# Designing a minibinder for endonuclease YncB

The target is endonuclease YncB, a member of the thermonuclease family from Alphaproteobacteria.

Target sequence: MYRLPLGLSLLSSLLALPAASQTVTDGDTIRFDGKATRLWGIDAAELHQHCADGWPAGELASRHLADLMRHRTITCEPKTIDRYGRLVALCRADGEDLGAAMVSAGMAWAFTRYSRDYARQEQVAVSQGLGVHGHECERPWAHRTRQRRGQRSHGLR

Starting binder sequence: GMTPLEFLMKYGMGDSMPFPPGSPEMIQAFRDFLPTLSPEELEAFEELLKFILDDPDPDDPNGPAPIFFRTLLEEVQRARAQ

Every structure and outcome here is a computer prediction, and none is a laboratory measurement.

## Proline in place of Leu8, serine in place of Pro66

Problem: In the binder, Leu8 of helix 1 rests on the target's Ile81, and Pro66 of helix 4 grazes its Arg83. How do proline and serine fare there?

Solution: This variant is a much poorer predicted binder than its parent, the starting design, and cannot be placed reliably. Proline may disrupt helix 1, though the mutations are not tested separately.

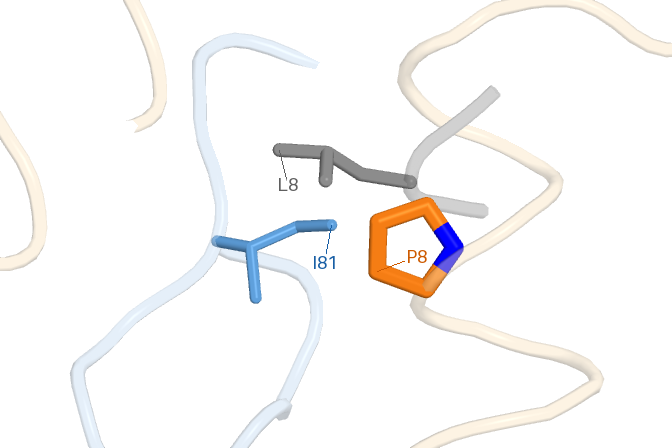
Proline in place of Leu8 near the target's Ile81, with the old side chain gray, the new one orange and target residues blue. Here and below, any dashes link polar atoms that lie close in one sampled model; the text follows the consensus of the predictions, so the two can differ.

## Glutamate in place of Ser16, histidine in place of Phe19

Problem: Of these binder loop residues, Ser16 brushes the target's Lys35 and Phe19 has no lasting contact. What do glutamate and histidine bring?

Solution: The pair gives a poorer predicted binder, although Glu16 forms a salt bridge with the target's Arg31. The contacts do not explain the decline.

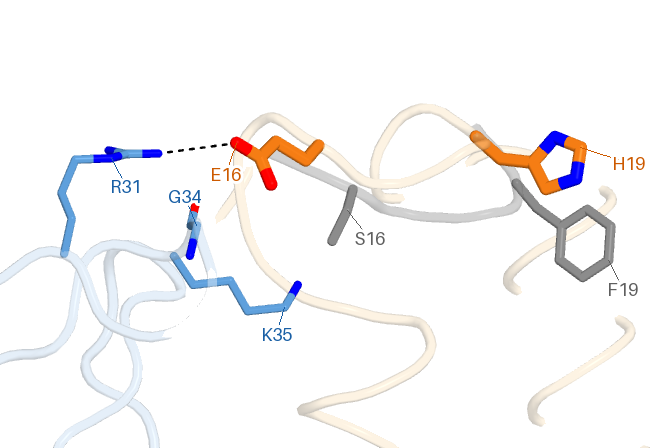
Glutamate in place of Ser16 and histidine in place of Phe19, with the target's Arg31, Gly34 and Lys35.

## Asparagine in place of Asp54

Problem: Asp54, in binder helix 3, shares a backbone hydrogen bond with the target's Arg113. Does its charge matter?

Solution: Predicted binding is about unchanged, and the parent stays. Asn54 keeps the bond, which apparently needs no negative charge.

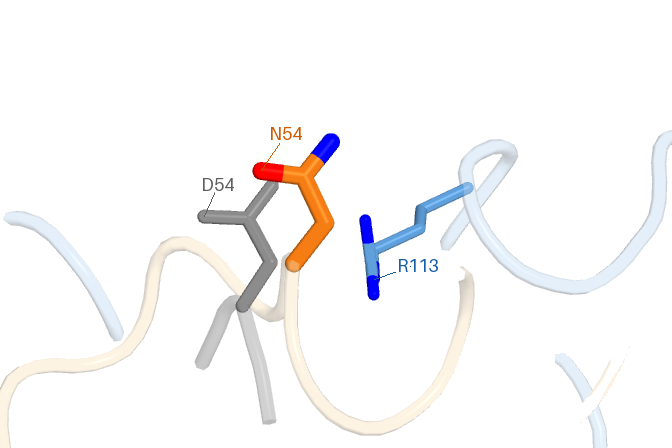
Asparagine in place of Asp54, beside the target's Arg113.

## Asparagine in place of Leu5, valine in place of Met13

Problem: Leu5, in binder helix 1, covers the target's Pro78, Lys79 and Thr80, while the loop residue Met13 meets its Leu87. Can asparagine and valine stand in?

Solution: The result is a far poorer predicted binder with no dependable placement. A polar amide and a shorter side chain could each weaken nonpolar packing against this target strand region.

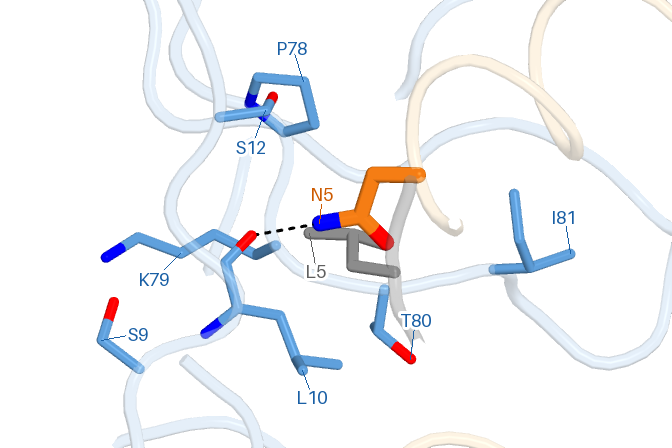
Asparagine in place of Leu5, near the target's Pro78, Lys79 and Thr80.

## Isoleucine in place of Met13

Problem: The binder's Met13 lies against the target's Leu87. What does a branched side chain do there?

Solution: The variant is neither a better nor a poorer predicted binder, so the parent remains. Ile13 reaches both Ile81 and Leu87 of the target, but the binder's Asp59 loses its hydrogen bond to the target's Tyr84. The changes may cancel.

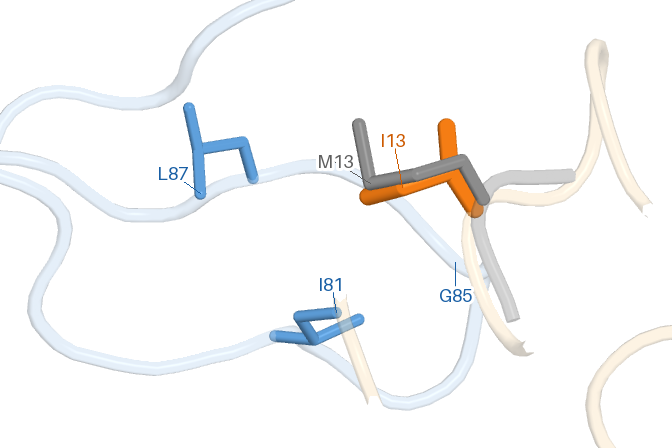
Isoleucine in place of Met13, with the target's Ile81, Gly85 and Leu87.

## Phenylalanine in place of Leu8

Problem: The binder's Leu8 meets the target's Ile81. How does an aromatic ring compare?

Solution: This single mutation makes a much poorer predicted binder, whose position is uncertain. Both residues are hydrophobic, so size and shape probably matter here too.

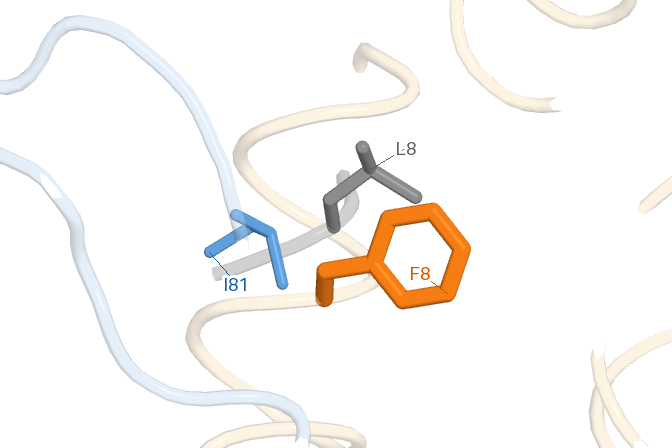
Phenylalanine in place of Leu8, near the target's Ile81.

## Glutamate in place of Asp15, lysine in place of Gly22, glycine in place of Ala65

Problem: In the binder's loop, Asp15 skims the target's Gly34 and Lys35, and Gly22 has no regular partner. Ala65, in helix 4, sits against the target's Tyr84. What follows when all three change?

Solution: A poorer predicted binder emerges. Glu15 only brushes the target's Lys35, Lys22 finds no partner, and Gly65 trades Tyr84 for a faint touch on Arg83. Losing alanine's methyl group and loosening its helix could be the cost, but no mutation is isolated.

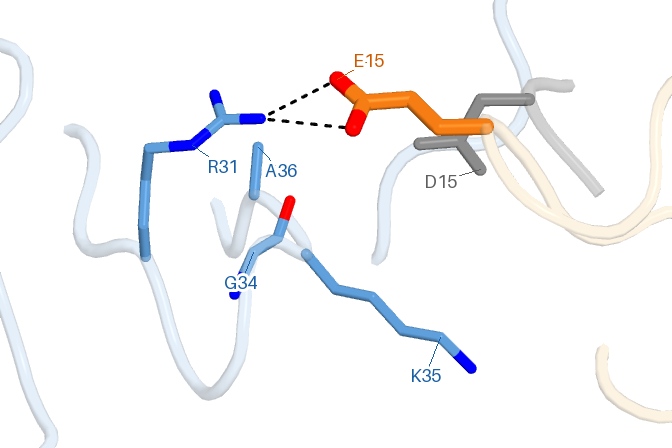
Glutamate in place of Asp15, with the target's Arg31, Gly34, Lys35 and Ala36.

## Alanine in place of Leu48

Problem: Leu48, in binder helix 3, makes slight contact with the target's Thr80. Does trimming it matter?

Solution: Predicted binding holds roughly level, and the parent is kept. Ala48 meets the target's Gly7 and Leu8, while the binder's Asp59 loses its bond to the target's Tyr84. The leucine seems to add little to the interface.

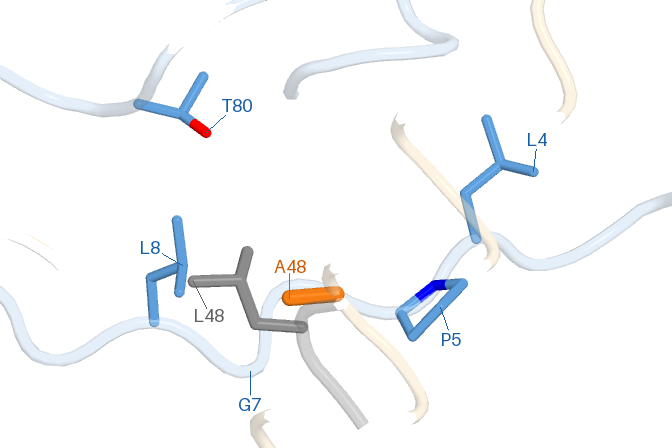
Alanine in place of Leu48, with the target's Gly7, Leu8 and Thr80.

## Valine in place of Ala44, glutamine in place of Phe51, arginine in place of Phe69

Problem: In binder helix 3, Ala44 has no steady partner, while Phe51 lies against the target's Arg113 and Tyr114 and shares a backbone hydrogen bond with Arg113. Phe69, in helix 4, covers the target's Ile81 and Arg83. How does the triple mutation fare?

Solution: It is a poorer predicted binder, without a trustworthy pose. Removing two packing rings and putting a positive charge near the target's Arg83 are both plausible causes.

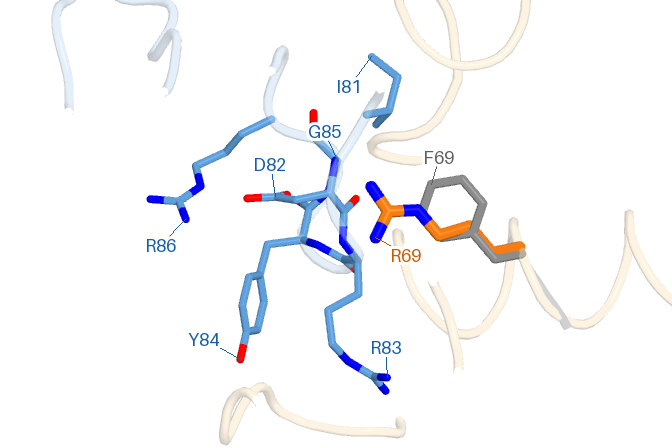
Arginine in place of Phe69 near the target's Ile81 and Arg83, with the variant overlaid on the parent's pose.

## Threonine in place of Gly14, glutamate in place of Asp57, leucine in place of Phe69

Problem: In the binder's loops, Gly14 bonds backbone to backbone with the target's Gly85, and Asp57 forms salt bridges with its Arg144 and Arg148. The binder's Phe69 covers the target's Ile81 and Arg83. What do these three mutations do together?

Solution: They produce a much better predicted binder, which becomes the parent. Thr14 keeps the Gly85 bond and adds one to the backbone of the target's Tyr84. Glu57 gives up both salt bridges, and Leu69 retains the Arg83 contact. Elsewhere, the binder's Asp54 swaps its backbone bond to the target's Arg113 for a salt bridge. Threonine's hydroxyl may fasten the two loops together, though the credit belongs to the set.

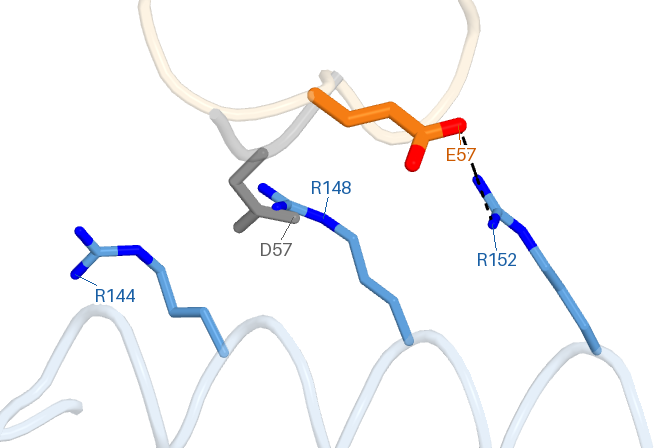
Glutamate in place of Asp57, with the target's Arg144, Arg148 and Arg152.

## Aspartate in place of Leu8

Problem: The binder's Leu8 still rests on the target's Ile81. What does a charge do here?

Solution: Against the new parent, this is a far poorer predicted binder with no reliable pose. A carboxylate is costly to bury against isoleucine. Taken with the proline and phenylalanine variants, this suggests a snug hydrophobic site.

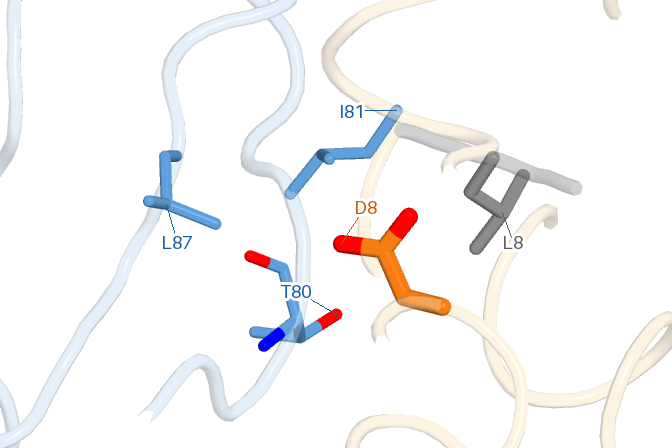
Aspartate in place of Leu8 near the target's Thr80, Ile81 and Leu87, with the variant overlaid on the parent's pose.

## Leucine in place of Phe51, tyrosine in place of Ile52, asparagine in place of Asp59

Problem: The binder's Phe51 engages the target's Arg113 and Tyr114, Ile52 meets its Asp82 and Arg83, and the loop residue Asp59 grazes its Tyr84. What is the combined effect?

Solution: The variant is a much poorer predicted binder and cannot be positioned with confidence. Shrinking one side chain while enlarging its neighbor may spoil the fit of helix 3.

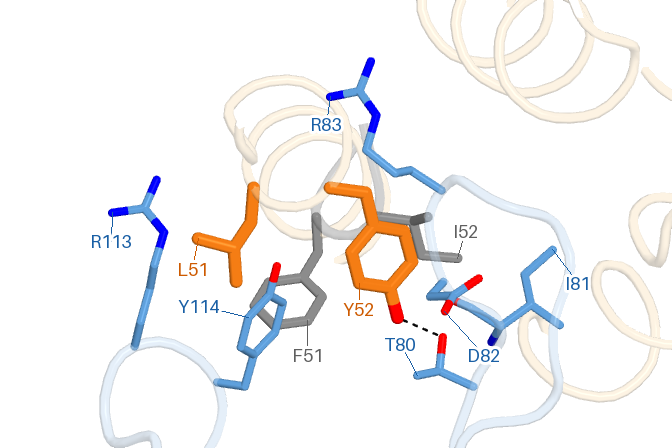
Tyrosine in place of Ile52 and leucine in place of Phe51, with the target's Asp82, Arg83, Arg113 and Tyr114.

## Glycine in place of Thr14, aspartate in place of Pro58

Problem: The binder's Thr14 bonds to the backbone of the target's Tyr84 and Gly85, and the loop residue Pro58 leans on its Arg83. How do glycine and aspartate compare?

Solution: Together they make a far poorer predicted binder. Asp58 gains a salt bridge with the target's Arg83, but Gly14 loses both hydrogen bonds. This fits a role for threonine, although losing proline's rigidity could also contribute.

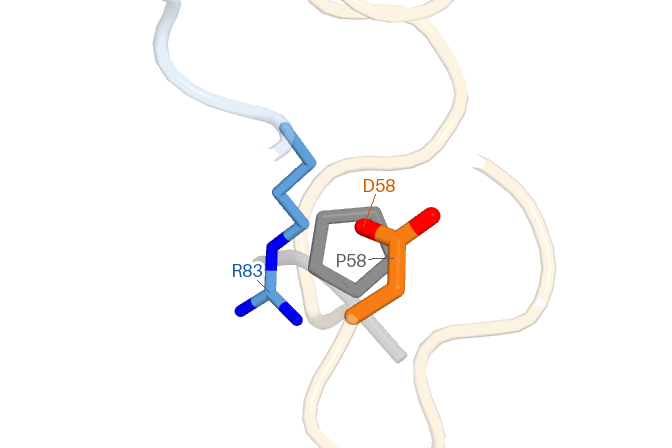
Aspartate in place of Pro58 beside the target's Arg83, with the parent overlaid on the new pose.

## Glycine in place of Met13, glutamate in place of Asp54

Problem: The binder's Met13 now lightly touches the target's Lys35, Ile81, Gly85 and Leu87, and Asp54 pairs with its Arg113. What happens when one shrinks and the other lengthens?

Solution: The outcome is a much poorer predicted binder. Gly13 only skims the target's Gly85, Glu54 lacks the salt bridge, and the binder's Thr14 loses its bond to the target's Tyr84. Glycine may leave this loop too flexible, though either mutation could be responsible.

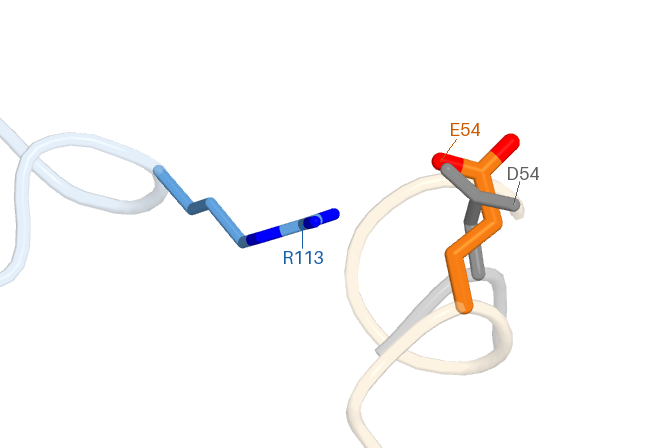
Glutamate in place of Asp54, with the target's Arg113.

## Isoleucine in place of Phe51, proline in place of Leu53, glutamine in place of Asp54

Problem: In binder helix 3, Phe51 engages the target's Arg113 and Tyr114, Leu53 shares a backbone hydrogen bond with its Arg83, and Asp54 pairs with its Arg113. How does rewriting this stretch turn out?

Solution: This variant is a poorer predicted binder. Ile51 keeps only the Tyr114 contact, Pro53 has no steady partner, and Gln54 just brushes Arg113. A new salt bridge from the binder's Asp55 to the target's Arg83 apparently cannot offset these losses.

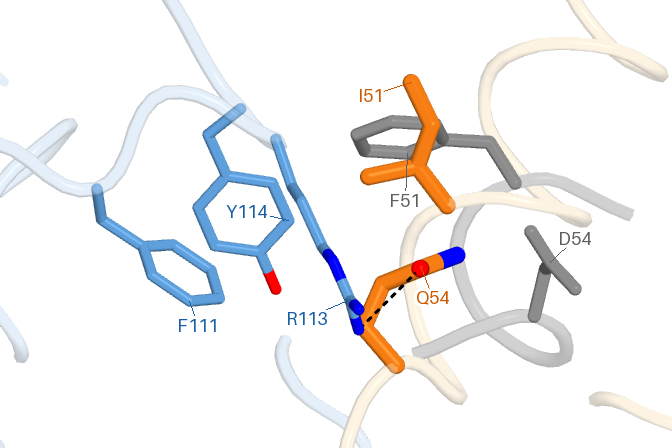
Isoleucine in place of Phe51 and glutamine in place of Asp54, with the target's Phe111, Arg113 and Tyr114.

## Valine in place of Pro56

Problem: Pro56, in the binder loop after helix 3, rests on the target's Trp141. Can valine serve?

Solution: Valine gives a far poorer predicted binder. The pose changes, and Val56 lies against the target's Arg83 instead. Proline's ring probably helps hold this loop in shape.

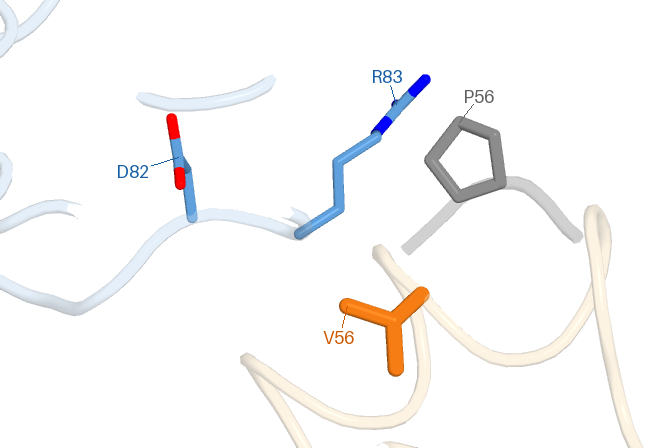
Valine in place of Pro56 near the target's Asp82 and Arg83, with the parent overlaid on the new pose.

## Valine in place of Leu5, leucine in place of Arg70

Problem: The binder's Leu5 covers the target's Pro78, Lys79 and Thr80, while Arg70, in helix 4, sits near the like charge of its Arg83. What do valine and leucine change?

Solution: The pair yields a poorer predicted binder. Leu70 removes the like charge and has no steady contact, while Val5 only grazes Lys79 and Thr80. The lost packing may outweigh any relief from repulsion.

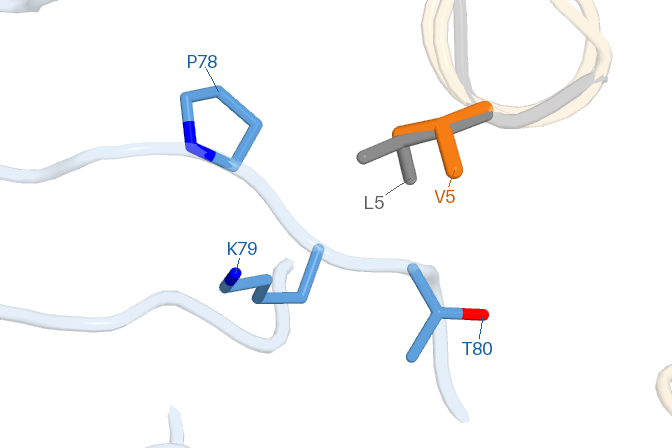
Valine in place of Leu5 near the target's Pro78, Lys79 and Thr80, with the parent overlaid on the new pose.

## Isoleucine in place of Met13, aspartate in place of Glu57

Problem: Both binder residues make only light contacts, Met13 around the target's Ile81 and Leu87, and Glu57 with its Tyr84 and Arg148. What do isoleucine and aspartate do in this parent?

Solution: The variant is a better predicted binder and takes over as parent. Ile13 settles against Ile81 and Leu87. Asp57 forms a backbone hydrogen bond with the target's Tyr84 and a salt bridge with its Arg144, while the binder's Asp54 loses its bridge to Arg113. Isoleucine alone made no difference earlier, so the gain may reflect aspartate, the combination or the changed surroundings.

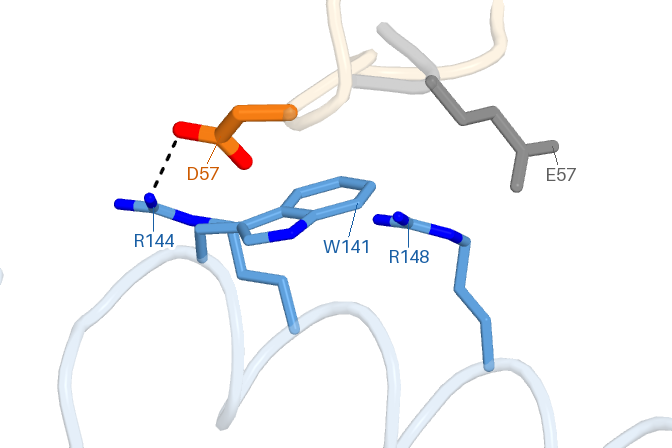
Aspartate in place of Glu57 near the target's Trp141, Arg144 and Arg148, with the parent overlaid on the new pose.

## Glutamate in place of Asp15

Problem: The binder's Asp15 now skims the target's Arg31 and Ala36. Does a longer acid change anything?

Solution: This mutation makes a better predicted binder and is carried forward. Glu15 forms a salt bridge with the target's Arg31 and a hydrogen bond to its Ala36 backbone. The extra carbon likely supplies the reach. Glutamate made neither bond in the earlier triple variant, so it may depend on the remodelled loop beside it.

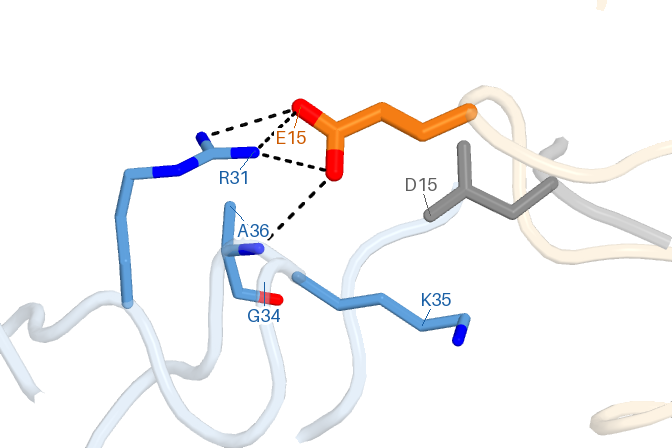
Glutamate in place of Asp15, with the target's Arg31, Gly34, Lys35 and Ala36.

## The resulting design

The last variant is the best overall, a far better predicted binder than the start, with a confidently modelled interface. It carries isoleucine in place of Met13, threonine in place of Gly14, glutamate in place of Asp15 and leucine in place of Phe69. Position 57 is aspartate again.

Final binder sequence: GMTPLEFLMKYGITESMPFPPGSPEMIQAFRDFLPTLSPEELEAFEELLKFILDDPDPDDPNGPAPIFLRTLLEEVQRARAQ

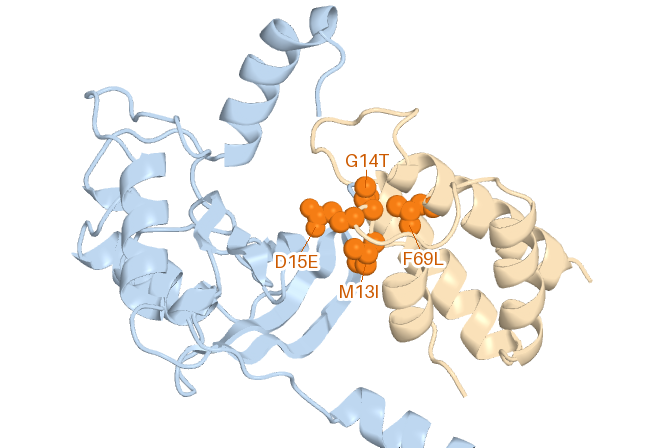
The final complex, with the target pale blue, the binder pale orange and side chains that differ from the start as orange spheres.

## What this target wants from a binder

The predictions favor medium-sized hydrophobic side chains along the target's Pro78 to Leu87, supplied by the binder's Leu5, Leu8, Met9 and Ile13. Next to these, they favor threonine at binder position 14, bonding to the target's backbone at Tyr84 and Gly85, and glutamate at 15, reaching its Arg31 and Ala36.

The binder's Phe51 lies against the target's Arg113 and Tyr114, and every variant replacing it fares worse, though always with other mutations. The binder's Ile52, Leu53, Asp55 and Leu69 surround the target's Arg83, while Asp57 and Ala65 meet its Tyr84.

The predictions argue against a ring or a negative charge at binder position 8 and against valine for Pro56. Less certainly, they disfavor a shorter or polar residue at 5 and glycine at 13 or 14. An added salt bridge is no guarantee of better predicted binding, since several appear in poorer variants.